Q: The target is a DUF503 domain-containing protein from a Gemmatimonadota bacterium, with this sequence: MSIAVMGCNMEIKLGQSCSLKDKRRVINSIKERLKKNFNLALAEVGTMNEWQYAELAMVTVSNDIRHANSVISKAINFIEKDVRIELLDYELERL

The starting design is an 89-residue minibinder: MSRRRRKLSREEREEEFEDFLEAVEELLEQTLRNLEEFKRSSSGSESRSVERLIKRLRRLIKKFRDEVKDEEEFKEWKKQFKEAFREFR

How does it sit on the target?

A: Every structure and effect here comes from a computed assessment of the interface, not from measurement. The binder's first helix lies across the target's strands, with Phe20 and Ala23 on target Val45, Leu27 on a hydrophobic patch, and Leu35 on target Val61. Binder Gln30 hydrogen-bonds to the backbone of target Leu42. The second helix meets the target's N-terminus. From the third, Phe85 rests on target Val5 and Lys82 forms a salt bridge with target Glu93.

Q: The first design changes binder Leu27 to Ala, Leu35 to Phe and Glu46 to Asn. What happens?

A: Originally, Leu27 covers target Ala41, Leu42, Ala43, Ala57 and Val59, Leu35 meets target Val61, and Glu46 touches target Met1 and hydrogen-bonds to target Asn63. The combination is predicted to be very harmful, and the binder can no longer be placed reliably. Shrinking Leu27 may leave a hydrophobic gap, but any of the edits could be responsible. The start remains the baseline, the best design so far, on which new edits are made.

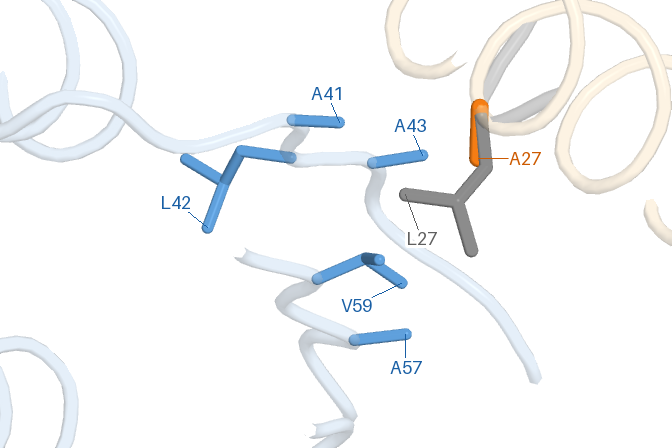
Leu27 to Ala, overlaid on the earlier pose, with the old side chain gray, the new one orange, and target Ala41, Leu42, Ala43, Ala57 and Val59 blue. Throughout, dashed lines are the polar contacts of just the one model drawn; the text counts only contacts that most of the models share.

Q: What about binder Met1 to Phe together with Glu26 to Asp?

A: Binder Met1 has no lasting target contact, while Glu26, in the first helix, forms a salt bridge with target Lys31. The pair is predicted to be helpful and enters the baseline. Phe1 finds no steady partner, the shorter Asp26 gives up the bridge and only grazes target Leu42 and Ala43, and binder Leu27 leaves target Ala57. These contacts do not explain the gain.

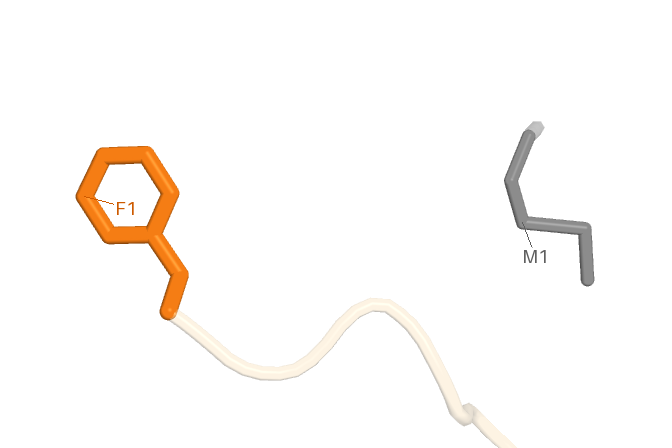
Met1 to Phe, with the old binder overlaid on the new pose and no target residue near enough to draw.

Q: And binder Phe38 to Leu?

A: Phe38, late in the first helix, lies against target Ser62 and Asn63, where a strand becomes a loop. Leucine is predicted to be helpful here, so it is kept. It touches the same residues, which suggests that a smaller, more flexible hydrophobic side chain fits this spot more easily than a ring.

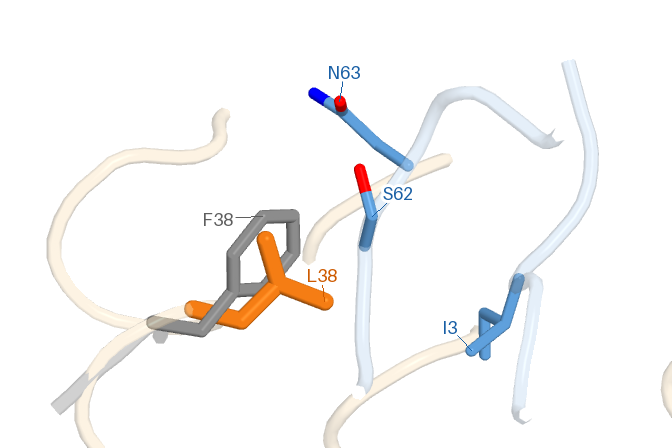
Phe38 to Leu, beside target Ile3, Ser62 and Asn63.

Q: One turn back along that helix, what does Asn34 to Leu do?

A: Asn34 only brushes target Asn39, Leu40, Ala41 and Val61. The edit is predicted to be helpful and is carried forward. Leu34 settles firmly against those residues, probably because it can bury their largely nonpolar surface without the cost of stripping water from an amide.

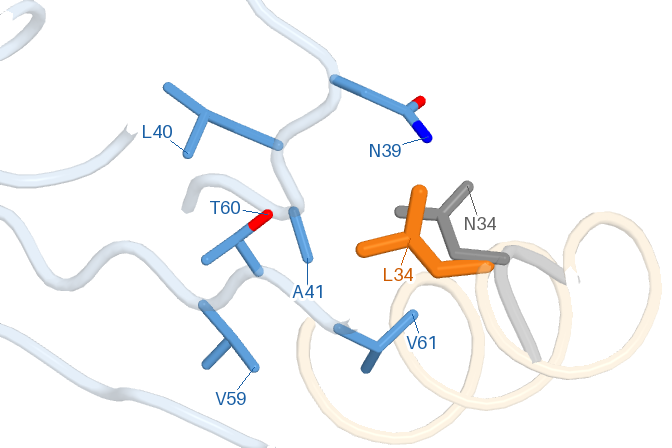
Asn34 to Leu, among target Asn39, Leu40, Ala41 and Val61.

Q: How does binder Glu51 to Gln fare?

A: Glu51, in the second helix, has no stable partner on the target. Removing its charge is predicted to be harmless but brings no gain, so the baseline stands. Gln51 also stays out of the interface.

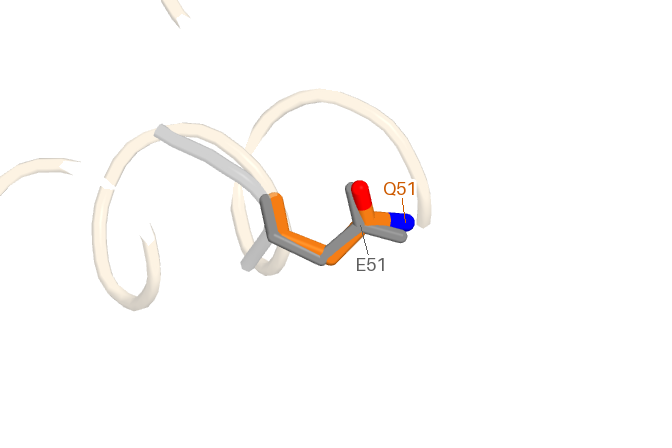
Glu51 to Gln, with no target residue close enough to show.

Q: Suppose a design combines binder Glu15 to Arg, Thr31 to Ile and Glu46 to Leu?

A: In the first helix, Glu15 has no steady contact, and Thr31 skims target Ala41, Val59 and Val61. In the second, Glu46 lies against target Met1 and Asn63, hydrogen-bonding to the latter. Together the edits are predicted to be helpful, and all join the baseline. Arg15 remains unengaged, Ile31 presses on target Val59, Leu46 meets target Met1 and Ser2, and binder Leu38 gains target Val61. Better nonpolar packing is a plausible cause, though no single edit can take the credit.

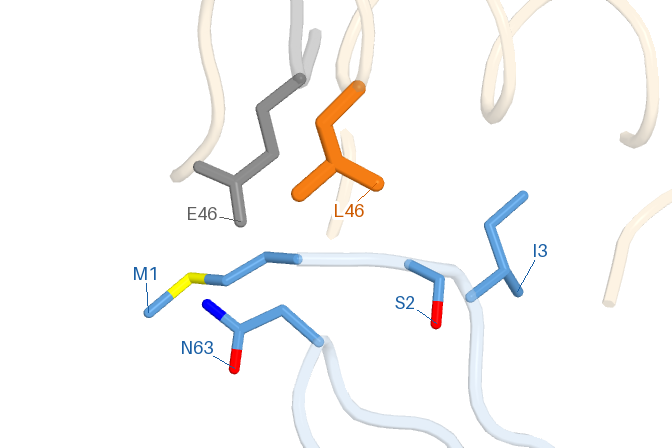
Glu46 to Leu, near target Met1, Ser2, Ile3 and Asn63.

Q: What comes of binder Phe88 to Tyr?

A: Phe88 reaches from the third helix to target Ile3. The added hydroxyl is predicted to be harmless, and the baseline keeps Phe. Tyr88 makes only glancing contact with that isoleucine, so close packing from this position may be dispensable.

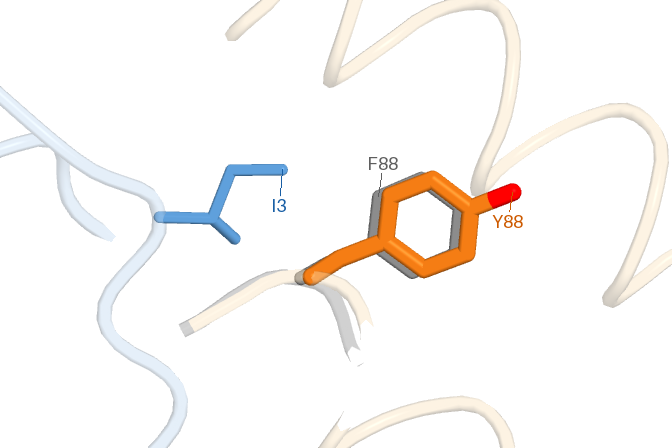
Phe88 to Tyr, next to target Ile3.

Q: At the binder's C-terminus, what about Arg89 to Phe?

A: Arg89 hydrogen-bonds to the backbone of target Arg94 and Leu95, and lies against Arg94 despite their like charges. This edit is predicted to be harmful and is dropped. Phe89 rests on target Ile3 instead, and binder Phe81 loses target Leu95. The new hydrophobic contact apparently cannot make up for the hydrogen bonds.

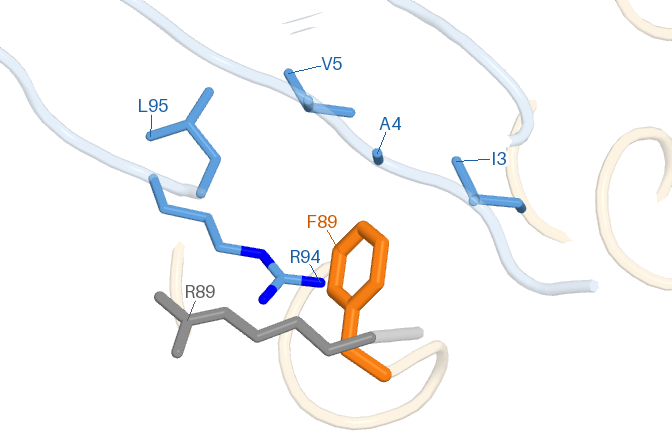
Arg89 to Phe, with target Ile3, Val5, Arg94 and Leu95.

Q: And binder Arg65 to Lys?

A: Arg65 belongs to the second helix and makes no consistent target contact. The swap is predicted to be harmless, leaving the baseline as it is. Lysine preserves the charge and is equally uninvolved.

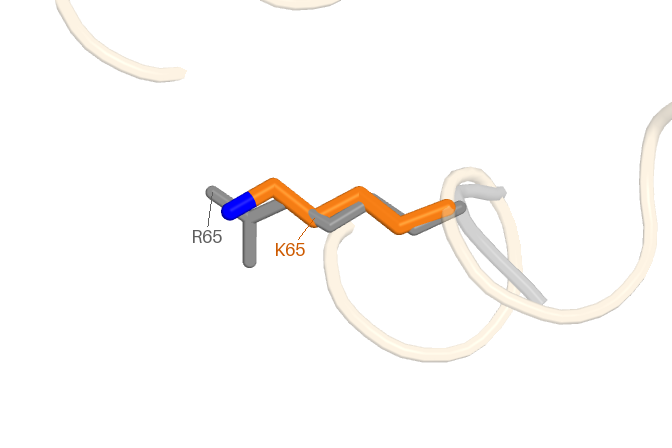
Arg65 to Lys, with no target residue within drawing range.

Q: What happens with binder Glu16 to Leu, Leu38 to Tyr and Phe88 to Met?

A: Glu16, in the first helix, grazes target Thr47, Met48 and Asn49. Leu38 sits on target Val61, Ser62 and Asn63, and Phe88 on target Ile3. The set is predicted to be strongly harmful and is discarded. Leu16 lies against target Met48 and Asn49, Met88 keeps target Ile3, and Tyr38 adds Ile3 to that position's partners. Meanwhile, binder Leu53 loses target Ile3 and binder Leu34 loses target Asn39. The tyrosine may crowd its neighbours, but its effect is not isolated.

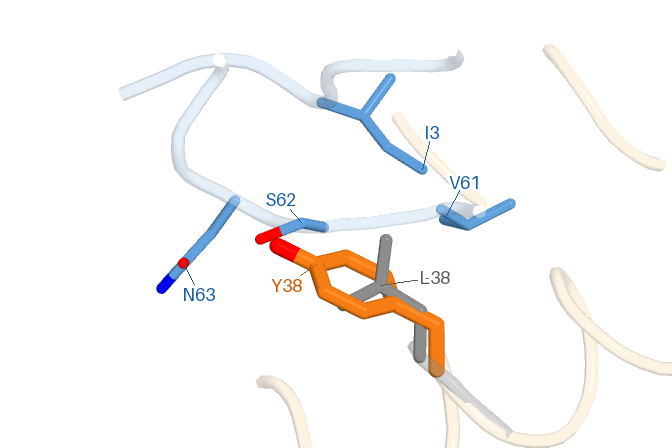
Leu38 to Tyr, facing target Ile3, Val61, Ser62 and Asn63.

Q: How about binder Glu67 to Ile?

A: This second-helix glutamate has no regular contact with the target. Isoleucine is predicted to be harmless and is not adopted. It finds no partner either, so its hydrophobic surface presumably adds nothing to the interface.

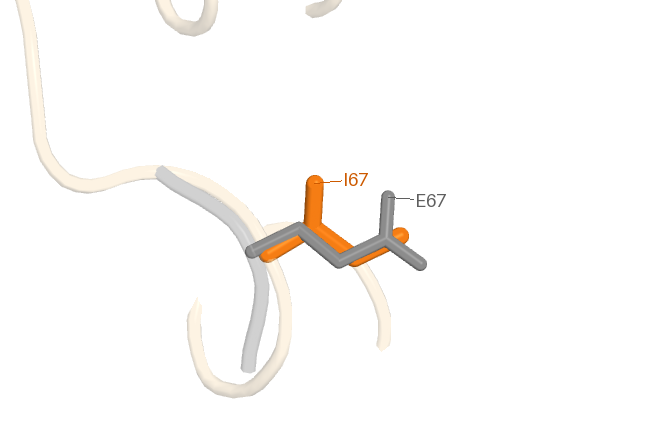
Glu67 to Ile, with no target residue near enough to appear.

Q: What does binder Ile31 to Val do?

A: Ile31 leans on target Val59. Trimming it is predicted to be harmless, with no advantage, so Ile stays. Val31 holds the same contact, suggesting that either branched hydrophobic side chain reaches far enough.

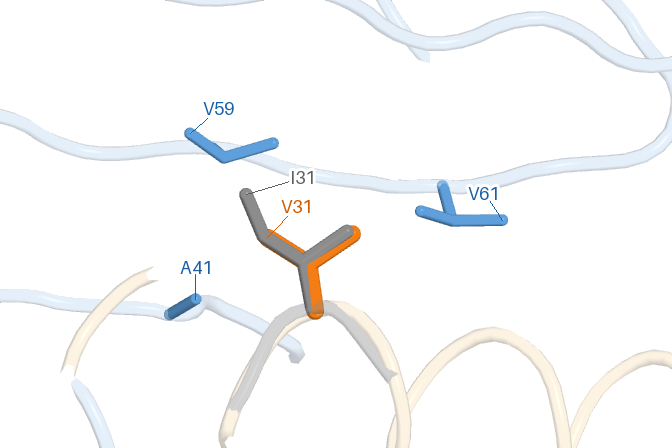
Ile31 to Val, opposite target Ala41, Val59 and Val61.

Q: And Phe81 to Leu, in the binder's third helix?

A: Phe81 touches Leu95, the target's last residue. The edit is predicted to be harmless, and the baseline is unchanged. Leu81 has no lasting target contact and binder Leu38 slips off target Val61, so neither contact seems essential.

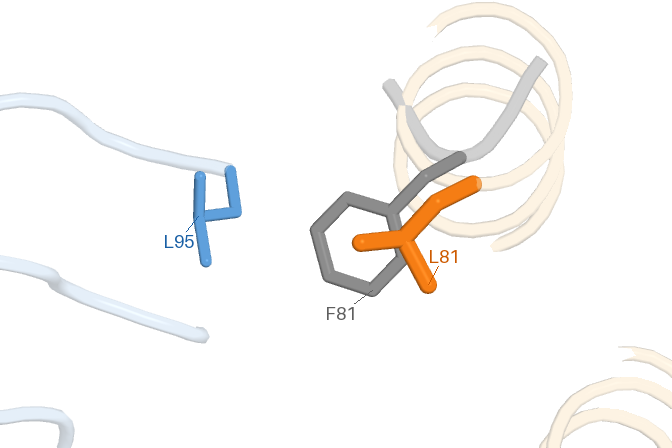
Phe81 to Leu, near target Leu95.

Q: What follows from binder Ser49 to Gln?

A: Ser49, in the second helix, just reaches target Ile3. Lengthening it is predicted to be harmless, and the edit is not kept. Gln49 touches that residue just as lightly. Binder Asp19 loses target Met48, apparently at little cost.

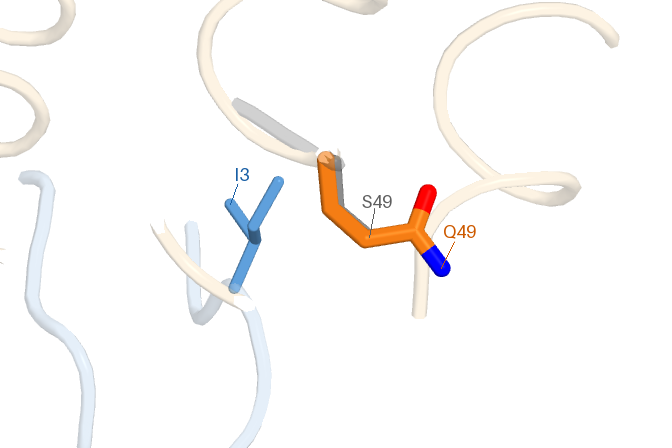
Ser49 to Gln, alongside target Ile3.

Q: What if the binder takes Leu38 to Phe, restoring the starting residue?

A: Leu38 currently covers target Val61, Ser62 and Asn63. The reversal is predicted to be harmful, so Leu stays. Phe38 keeps those partners and adds target Ile3, while binder Leu53 loses Ile3 and binder Asp19 loses target Met48. Leu53 suffers the same loss in the Tyr38 design, which suggests that a ring here disturbs nearby packing even as it touches more of the target.

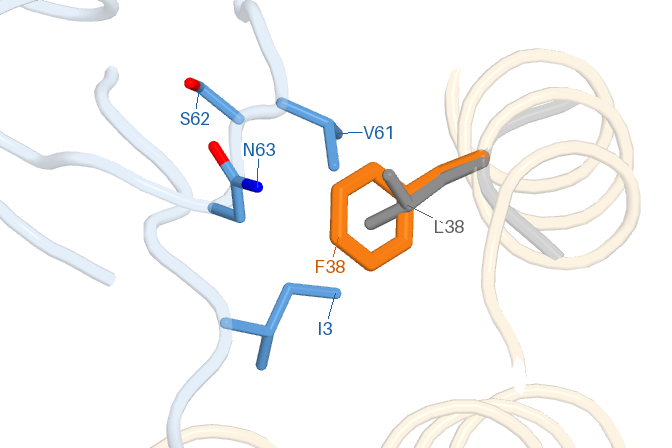
Leu38 to Phe, with target Ile3, Val61, Ser62 and Asn63.

Q: How does a design with binder Asp19 to Phe, Leu46 to Phe and Phe64 to Leu compare?

A: Asp19 lies on target Met48, Leu46 meets target Met1 and Ser2, and Phe64, in the second helix, has no steady target partner. The combination is predicted to be harmless and does not replace the baseline. Phe19 keeps target Met48, Phe46 extends to target Ile3 and Asn63, and Leu64 stays unengaged. Binder Arg5 gains packing and a salt bridge with target Glu50, while binder Leu38 loses target Asn63. Gains and losses may cancel, or each may matter little.

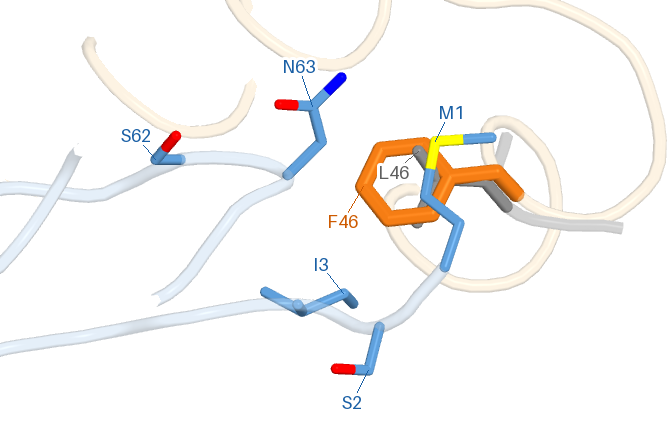
Leu46 to Phe, beside target Met1, Ser2, Ile3, Ser62 and Asn63.

Q: What about reversing a binder charge with Glu37 to Lys?

A: Glu37, in the first helix, hydrogen-bonds to target Asn39. Lysine is predicted to be harmless, and the baseline retains Glu. Lys37 bonds to the same asparagine, though binder Asp19 loses target Met48. An amide can both donate and accept hydrogen bonds, which may be why either charge serves.

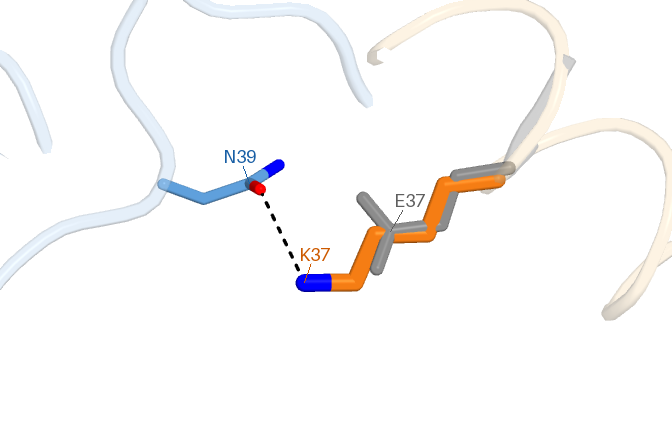
Glu37 to Lys, next to target Asn39.

Q: And binder Leu27 to Phe, Leu46 to Ile and Phe85 to Tyr together?

A: Leu27 sits on target Ala41, Leu42 and Ala43, Leu46 on target Met1 and Ser2, and Phe85 on target Val5 and Leu95. These edits are predicted to be very harmful, and none is retained. Phe27 adds target Val59, Ile46 only skims target Ser2 and Asn63, and Tyr85 leaves target Val5 while keeping Leu95 and hydrogen-bonding to its backbone. Binder Phe20 and Leu34 lose target Val45 and Val61, respectively. A bulky Phe27 might prop the first helix away from the strands, although the other edits could also contribute.

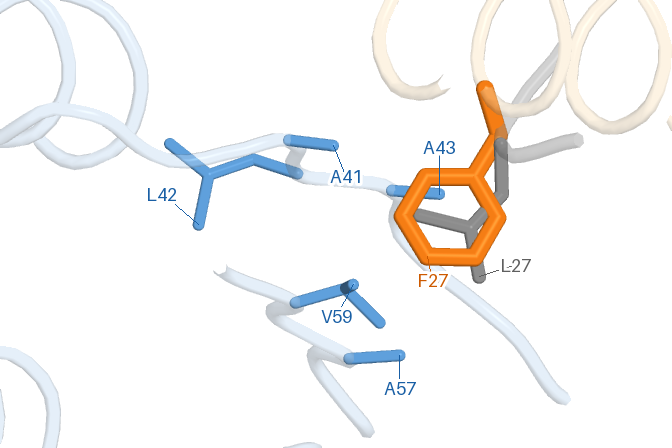
Leu27 to Phe, over target Ala41, Leu42, Ala43, Ala57 and Val59.

Q: What does binder Arg89 to Asp do?

A: Arg89 has its hydrogen bonds to the backbone of target Arg94 and Leu95, close to Arg94's positive charge. Aspartate is predicted to be harmful, and the baseline holds. Asp89 forms no salt bridge or other lasting target contact, while binder Leu46 gains target Asn63 and binder Leu38 loses target Val61. Since Phe also does worse here, arginine's reach and hydrogen bonding probably outweigh the repulsion.

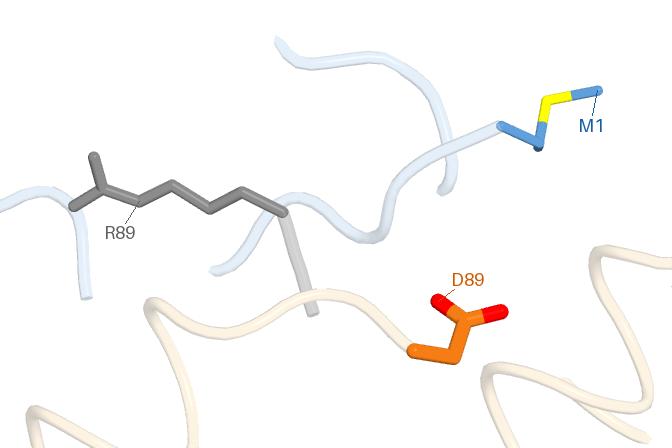
Arg89 to Asp, with the old binder overlaid on the new pose and target Met1 drawn.

Q: Which design is best overall?

A: It is the current baseline: FSRRRRKLSREEREREFEDFLEAVEDLLEQILRLLEELKRSSSGSLSRSVERLIKRLRRLIKKFRDEVKDEEEFKEWKKQFKEAFREFR

It carries Met1 to Phe, Glu15 to Arg, Glu26 to Asp, Thr31 to Ile, Asn34 to Leu, Phe38 to Leu and Glu46 to Leu. It is predicted to be far better than the start, with a confidently modelled interface.

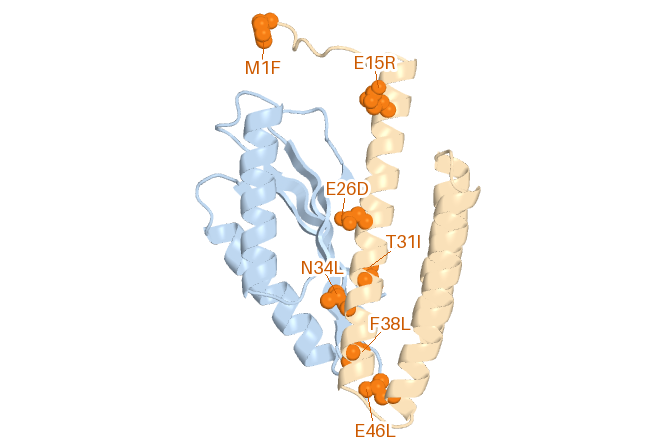
The final complex, with the target pale blue, the binder pale orange, and side chains that differ from the start as orange spheres.

Q: So what does this target want from a binder?

A: The predictions favor a helix that lays medium-sized aliphatic side chains on the target's strands: Leu27 on target Ala41 through Ala43, Ile or Val at 31 on target Val59, and Leu34, Leu35 and Leu38 around target Val61. The evidence is clearest for Leu34 and Leu38, each helpful as a single edit.

Around that core, the best model has binder Phe20 on target Val45, Leu46, Val50 and Leu53 at the target's N-terminus, and Phe85 on target Val5 and Leu95. Polar links run from binder Gln30 to target Lys35 and Leu42, from Glu37 to target Asn39, where Lys also serves, and from Lys82 to target Glu93. Most of these are not tested individually. At binder position 89, the predictions favor Arg, which reaches the target's C-terminal backbone, over Phe or Asp.

They argue against an aromatic ring at binder position 38 and, less certainly because those edits come in groups, against shrinking or enlarging Leu27. Single edits away from the interface bring no predicted gain, and an added contact seems worth little if it displaces the packing around it.